# Design review of a minibinder against adenosylcobinamide kinase

The starting design was a 65-residue minibinder that rested two helices against adenosylcobinamide kinase from Desulfovibrionales. Nothing here was measured: every structure and every outcome was a computed prediction.

Target sequence: MIDLVLGGNKSGKSDFGLELLCRGPRPWTLVATGKSRDLAFRRQITTHRQNRDADIAVREVDTDLAGALGALAPSGGSVLVDSLDFWMFSLAGSRDDGKRMREEFFAGLRDWRGGNLILVSTEMGLGPLAFDGEIRAFARDLGQLNREIASVSTSVYLVVAGLAQKLK

Starting design: MKLDKEEVKEAADYVEEMADSANEVKILLNFFAKFFDEESLKNVVKYLREYYKDDKDVREVLSLF

Here is the predicted structure of the unmutated complex.
């Protein structure tokens, strides 16, 4: 089962993604693409342990998201990826072949046989940064990624002001 | 590419709005480094040093650029 969670910056999309993760089969893993040093976030999850019977493992990923998902799928557990937009920024800023890595990621989604997979991404344009053609192309690529993920997702949620609306 | 003054500020403001961690600041600056020339990137970093003057972890990241 694959869920897409969309929202703007500071919308609550990460918190809602964590709620979905904890509804799925164990083990629970957060694949972090930018928030790896947020020890307060990890401590908040641990502090709520008496109300949630589990630790969430954290796996940090720079660019090889498909490799991480492939390694986690055999556990049968649930995975939260937070976030796809920062994964895309990492791909664009790296020497890695971004097109191939996106293709491998989609192949992994089509073949996903783990527990629940929750994907957090941003519903945004690069508004103030629209002055550069390469940055505008990145914004279009992120929008296309979100549309393609939505087409293969079981459910799609939009989070606004901490409130989740199911779109699909 | 070379940024004018307004564009430099817009790029810096975008980082402050979007990044929630020092690592995310680093990711965005590496992304910008692919497209902006060295002078423009340093001007963006100059704004970010002011925006994050009280954040030790971000200041450490900014020193890499």
């Amino acid at each position: 089962m694959i869920d897409l969670v969309l929202g703007g910056n500071k919308s609550g999309k990460s918190d809602f993604g964590l709620e979905l993760l904890c509804r799925g089969p164990r083990p629970w893993t957060l694949v972090a693409t930018g928030k790896s040093r947020d020890l307060a976030f990890r401590r908040q999850i641990t502090t709520h342990r008496q109300n949630r019977d589990a630790d969430i493992a954290v796996r940090e990923v720079d660019t090889d998201l498909a490799g991480a998902l492939g390694a986690l799928a055999p556990s049968g557990g649930s995975v939260l990826v937070d976030s796809l937009d920062f994964w895309m920024f990492s791909l664009a800023g790296s020497r890695d072949d971004g097109k191939r890595m996106r293709e491998e990621f989609f192949a992994g989604l089509r073949d996903w046989r783990g527990g629940n997979l929750i994907l957090v991404s941003t519903e945004m344009g690069l508004g103030p940064l629209a002055f550069d053609g390469e940055i505008r192309a990145f914004a279009r690529d992120l929008g296309q990624l979100n549309r393609e993920i939505a087409s293969v997702s079981t459910s799609v949620y939009l989070v606004v002001a901490g409130l989740a609306q199911k779109l699909k | 590419m070379k940024l004018d003054k307004e564009e430099v500020k817009e790029a810096a403001d975008y980082v402050e709005e979007m990044a929630d961690s020092a690592n995310e600041v680093k990711i965005l600056l590496n992304f910008f480094a692919k497209f902006f020339d060295e002078e423009s990137l340093k001007n963006v970093v100059k704004y970010l040093r002011e925006y994050y003057k009280d954040d030790k972890d971000v200041r450490e990241v900014l020193s890499l650029f």

Binder helix 2 laid I27, L28 and F31 across a hydrophobic surface formed by target F86, F89, A92, I135 and F138, while its E24 sat against target G34, K35 and F86. In the preceding loop, binder D20 formed salt bridges with target K10 and K35. Helix 1 ran past target N9, L129 and F131, and binder F36, just beyond helix 2, touched target I135.

Each design was made from, and compared with, the parent sequence, meaning the best one found up to that point.

1. E7V and I27R together were predicted to be strongly damaging. In helix 1, V7 kept the glutamate's contact with target F131. In helix 2, I27 had packed against target F86 and F89; the arginine left F89, formed a salt bridge with target D62, and hydrogen-bonded to S90 and the backbone of T33, V61 and D62. These polar gains may not have repaid the cost of bringing a charge onto an aromatic surface. The starting design remained the parent sequence.

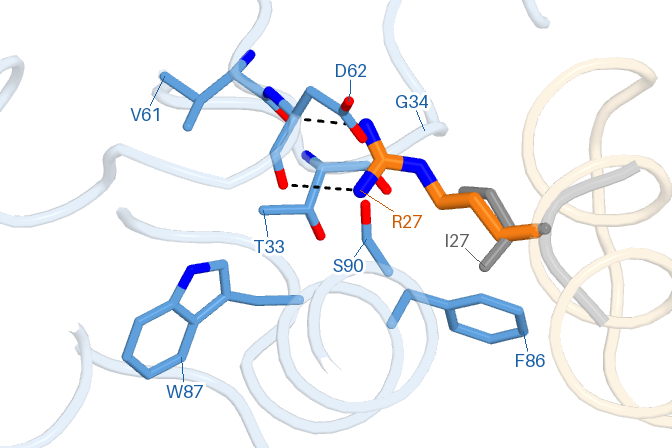
Binder edit I27R near target T33, D62, F86 and S90, with the old side chain gray, the new one orange and target residues blue. Only one of the repeated predictions is pictured each time, with dashes for its possible hydrogen bonds; some don't hold up in repeat predictions, and the text doesn't count them.

2. With E10I and E24F, predicted affinity fell sharply. Binder E10, in helix 1, had only grazed target P128, L129 and F131, whereas E24 had fitted against target G34, K35 and F86. The edited binder could not be placed reliably, leaving no new contacts to interpret. A bulky ring may have suited position 24 poorly, though the edits were not separated. Neither was kept.

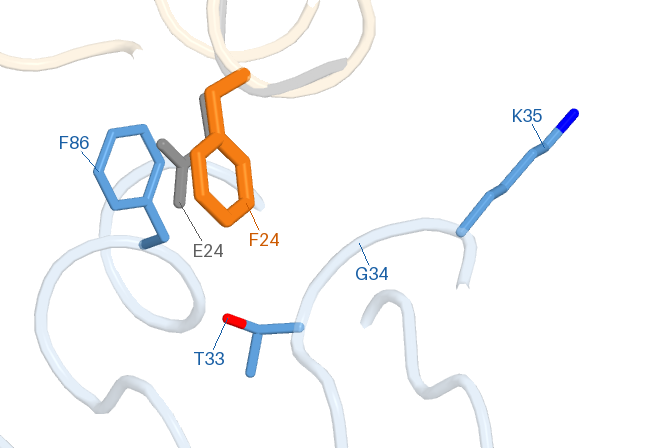
Binder edit E24F beside target T33, G34, K35 and F86.

3. The pair E10Y and F31M was predicted to be tolerated, with no clear gain. Binder Y10 packed against target P128, L129 and F131 and hydrogen-bonded to the backbone of that loop. In helix 2, M31 retained the phenylalanine's contacts with target F89, A92 and F138 but lost I135. A gain and a loss may have cancelled, or both may have been small. The parent sequence was unchanged.

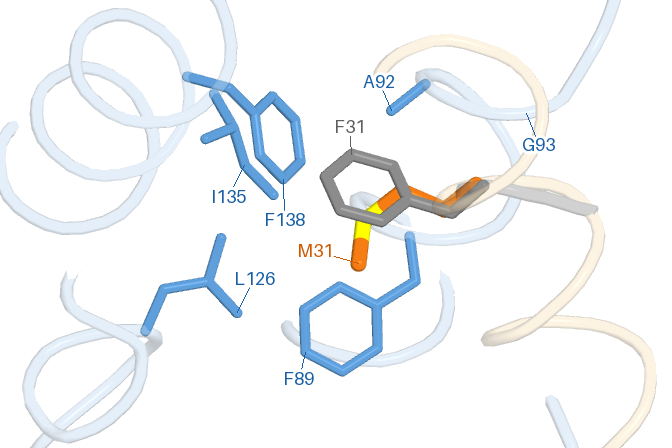
Binder edit F31M among target F89, A92, I135 and F138.

4. The next design carried E17D and F36Y, and predicted affinity rose substantially. Binder F36 had leaned on target I135; the tyrosine instead lay against F131, D132 and E134 and hydrogen-bonded to D132. A ring bearing a hydroxyl plausibly suited this mixed aromatic and acidic patch. In helix 1, D17 kept the backbone hydrogen bond to target N9 and added contact with P128. Binder A11 and Y14 also gained target F131 as M1 and E7 left it, and Y14 reached target P128. The credit could not be divided, and both edits entered the parent sequence.

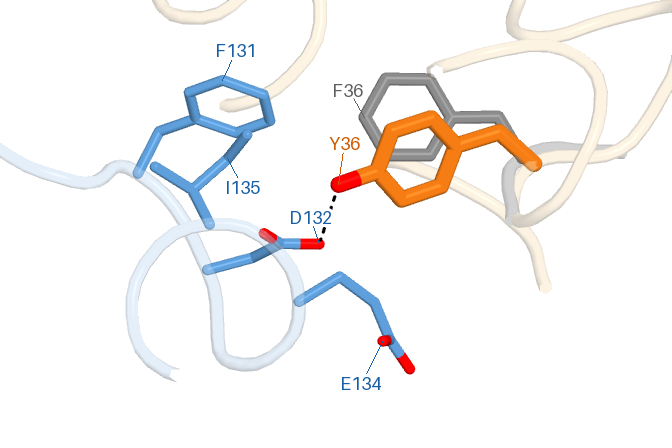
Binder edit F36Y with target F131, D132, E134 and I135.

5. L28F and F35V, both in helix 2, left predicted affinity about level. Binder F28 touched target F86 and F89 as the leucine had, and V35 preserved the contact with target E134. Elsewhere, binder M18 shifted from target F86 and F89 to N9, and binder F31 lost target I135. Both edited positions appeared to accept a different size of hydrophobic side chain, but the edits were not carried forward.

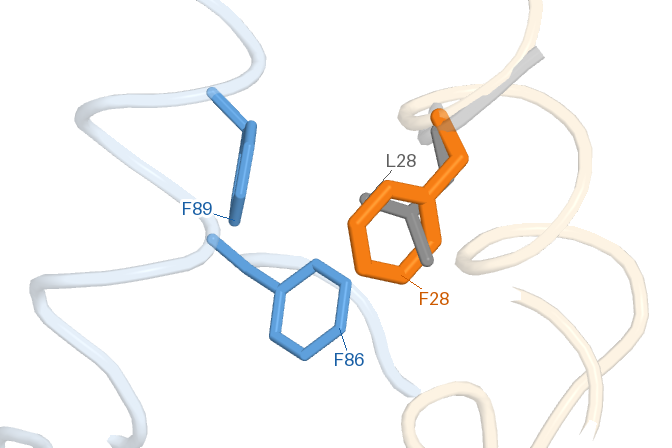
Binder edit L28F against target F86 and F89.

6. Combining the reversion D17E with M18E was predicted to be damaging. Binder E17 still bonded through its backbone to target N9 but no longer touched P128. In the parent sequence, M18 of helix 1 had rested on target F86, F89 and P128; glutamate there met only N9. A carboxylate was probably a poor substitute for methionine on that nonpolar surface, although the reversion may also have contributed. Both edits were dropped.

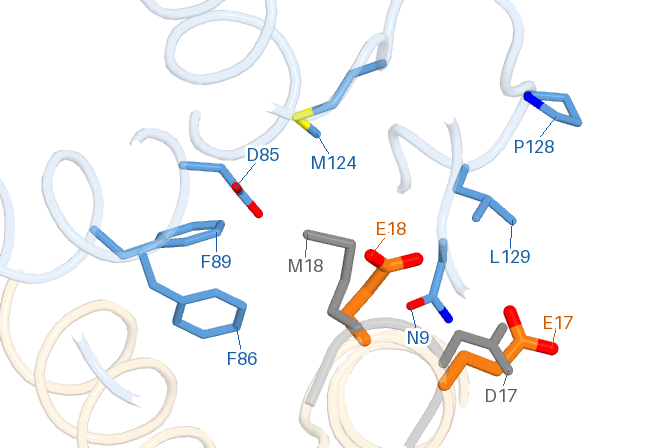
Binder edits M18E and D17E near target N9, F86, F89 and P128.

7. After F32Y and Y36H, predicted affinity fell steeply. Binder H36 retained a hydrogen bond to target D132 but lost the tyrosine's packing against F131, D132 and E134. Binder residue 32, in helix 2, moved from target F131 to I135, and binder Y14 came away from target P128 and F131. The hydrogen bond alone was apparently insufficient once packing around this target loop had thinned. The parent sequence stood.

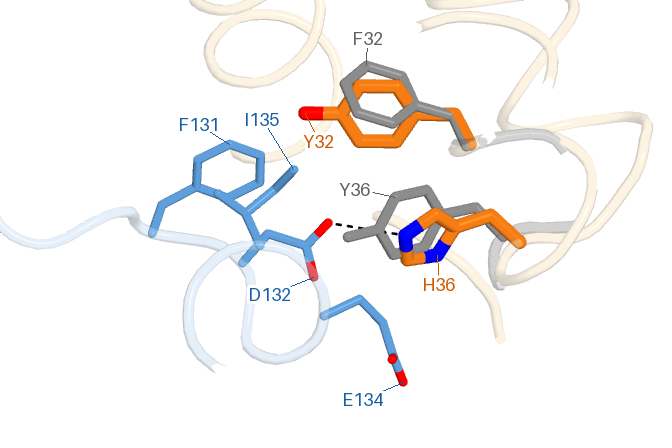
Binder edits Y36H and F32Y beside target F131, D132, E134 and I135.

8. Y14F with D20E was predicted to be tolerated, performing much like the parent sequence. Without its hydroxyl, binder residue 14 in helix 1 kept target F131 and I135 and exchanged P128 for F89 and M124. The longer acid at binder position 20 held the salt bridge to target K35 but lost K10. Better hydrophobic packing may have been offset by poorer charge pairing. This design was not adopted.

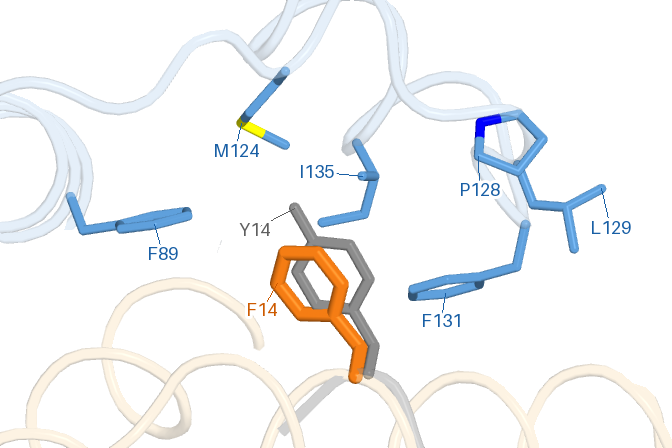
Binder edit Y14F among target F89, M124, P128, F131 and I135.

9. E10F and D17W brought a large fall in predicted affinity. Binder F10 added target A130 to the existing F131 contact, while W17 kept the backbone bond to target N9 and lay against that residue instead of P128. Binder A11 and Y14 lost target F131, and Y14 also lost target P128. The larger rings may have unseated helix 1 from this loop despite making contacts of their own. Neither was retained.

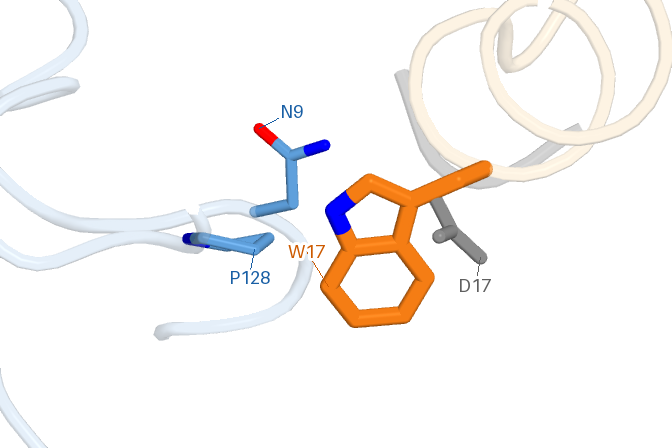
Binder edit D17W with target N9 and P128.

10. The loop edits A19F and Y36V were predicted to be severely damaging. Binder A19 had made only glancing contact with target F86, while Y36 had engaged target F131, D132 and E134. No dependable arrangement of the new complex emerged. Valine could supply neither the tyrosine's reach nor its hydroxyl, and phenylalanine might have crowded position 19, but both explanations remained conjecture. The design was set aside.

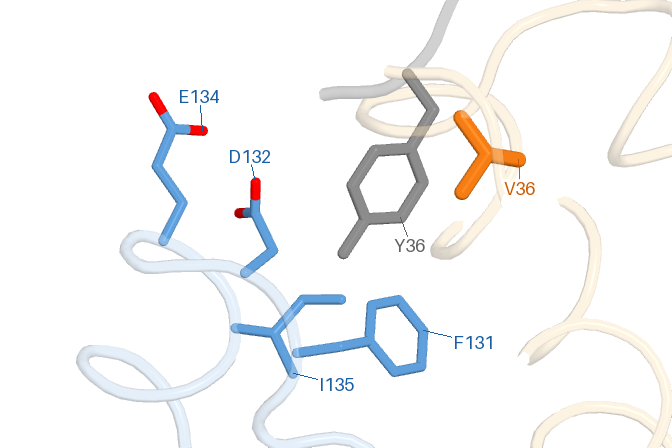
Binder edit Y36V near target F131, D132, E134 and I135.

11. When E7R was paired with D20H, predicted affinity fell far below that of the parent sequence. Binder R7 rested on target F131, which the glutamate had only brushed. H20 hydrogen-bonded to target N9, replacing the aspartate's salt bridges with K10 and K35. A mostly neutral histidine probably complemented those lysines less well. Binder Y14, D17 and M18 also lost target F131, P128 and F86, respectively. Both edits were discarded.

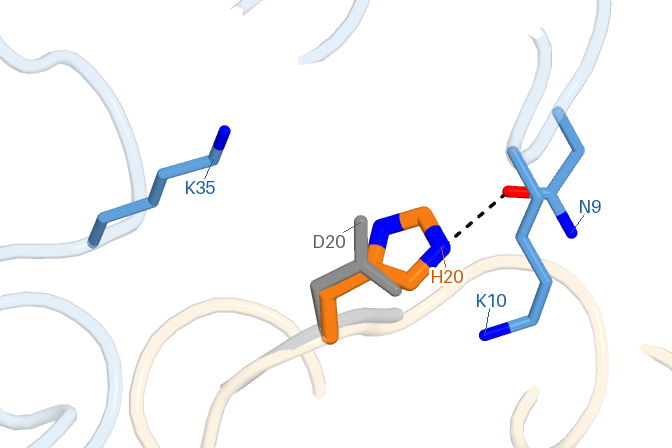
Binder edit D20H beside target N9, K10 and K35.

12. A design with M1G and E24I saw predicted affinity fall heavily. Binder M1, at the chain's start, had scarcely reached target D132, whereas E24 had sat against target G34 and F86. The new binding geometry was too uncertain to read. Replacing a flexible acid with a branched hydrophobe early in helix 2 seemed the likelier cause, given how little M1 touched. The parent sequence was retained.

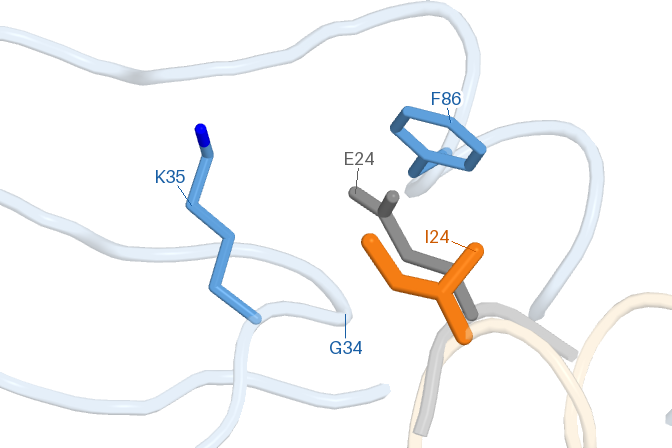
Binder edit E24I with target G34, K35 and F86.

13. E24D and D54G were predicted to be damaging. Binder D24 kept the negative charge and the contact with target F86 but no longer reached G34, suggesting that side-chain length mattered. Binder position 54, in a loop, had no consistent contact with the target before or after, although glycine there could have affected the binder's own fold. Neither edit went forward.

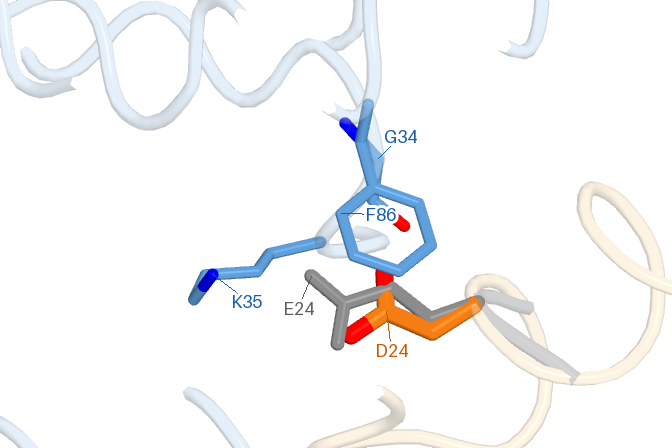
Binder edit E24D near target G34, K35 and F86.

14. With E24V and the reversion Y36F, predicted affinity fell by a wide margin. The edits removed the binder glutamate that had met target G34 and F86, along with the hydroxyl of the tyrosine that had bonded to target D132. Either loss could have mattered, and without a trustworthy placement of the binder the contacts could not distinguish them. The parent sequence stayed as it was.

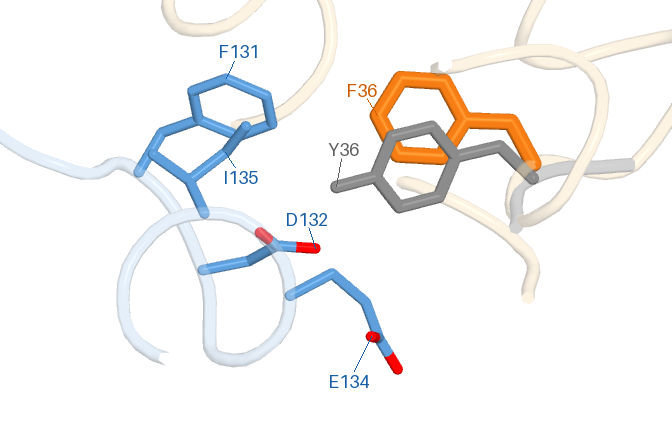
Binder edit Y36F, overlaid on the parent sequence's pose, with target F131, D132, E134 and I135.

15. The helix 1 edits E10K and M18Q were predicted to be highly damaging. Binder residue 10 still touched target F131 despite its reversed charge. Q18 only skimmed target N9 and F86, where methionine had packed against F86, F89 and P128. Binder Y14 and D17 also lost target P128, and binder I27 lost target S90. As in design 6, a polar residue seemed ill suited to position 18. The edits were not kept.

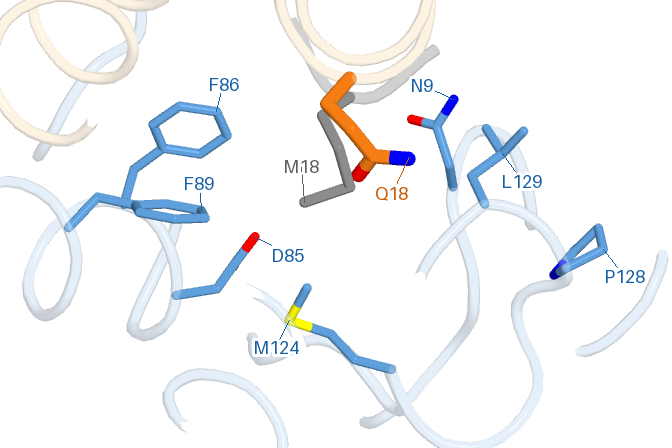
Binder edit M18Q among target N9, F86, F89 and P128.

16. D20K and E24T came next, and predicted affinity fell drastically. D20K put a positive charge where the binder's aspartate had paired with target K10 and K35, and E24T shortened the side chain that had reached target G34 and F86. Repulsion and lost packing were both plausible, but the complex was modelled with too little confidence to show either. Both edits were left behind.

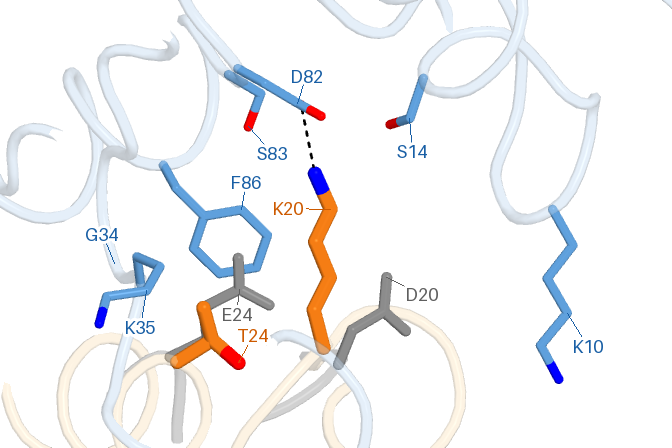
Binder edits D20K and E24T near target K10, G34, K35 and F86.

17. M1G combined with Y14F was predicted to be advantageous. Binder G1 made no lasting contact, giving up only the methionine's faint touch on target D132. F14 again exchanged target P128 for F89 and M124 while keeping F131 and I135, a nonpolar setting that plausibly favored phenylalanine. Unlike design 8, this one retained binder D20, which may have let that benefit show, although a contribution from M1G could not be excluded. Both edits were kept.

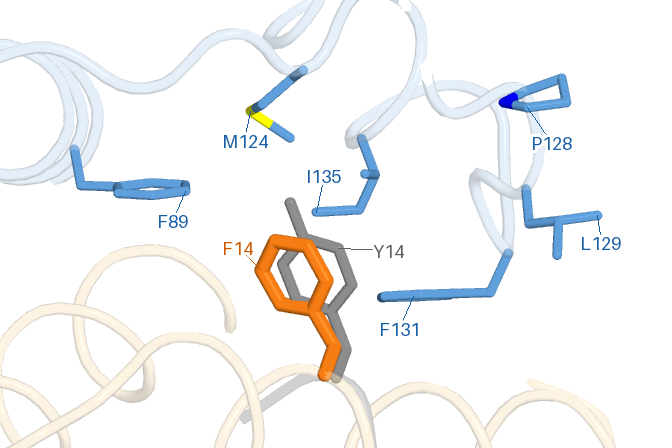
Binder edit Y14F with target F89, M124, P128, F131 and I135.

Design 17 was the best overall. It carried M1G, Y14F, E17D and F36Y, its interface was modelled with confidence, and its predicted affinity was far above that of the starting design.

Final design: GKLDKEEVKEAADFVEDMADSANEVKILLNFFAKFYDEESLKNVVKYLREYYKDDKDVREVLSLF

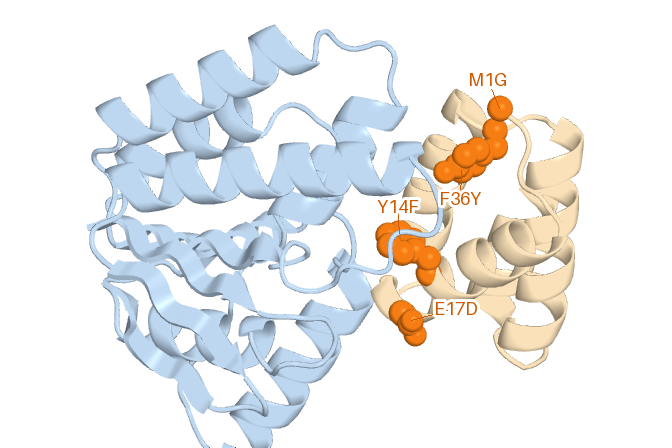
The whole final complex, with the target pale blue, the binder pale orange and side chains that differ from the start shown as orange spheres.

The predictions favored a hydrophobic center, with binder F14, M18, I27, L28 and F31 covering target F86, F89, M124, I135 and F138. Nonpolar replacements were tolerated at binder positions 28 and 31, and nearby at 35, whereas designs with a polar or charged residue at 18 or 27 fared worse. Around target F131 and D132, the preferred arrangement was a binder tyrosine at 36, offering both packing and a hydrogen bond, with A11, F14 and F32 close against the target's F131 ring. The better designs also had a small aspartate at binder position 17, next to target N9.

Near target K10, G34 and K35, the predictions favored acids of particular lengths: aspartate at binder position 20, to pair with the lysines, and glutamate at 24, to span target G34 and F86. Every design that replaced E24 lost predicted affinity, and only the one with aspartate could still be placed confidently. Since edits always came in pairs, these preferences remained inferences. Taken together, they argued against removing those acids, putting charge in the hydrophobic center, shrinking Y36, or loading binder positions 10 and 17 with large rings at the same time.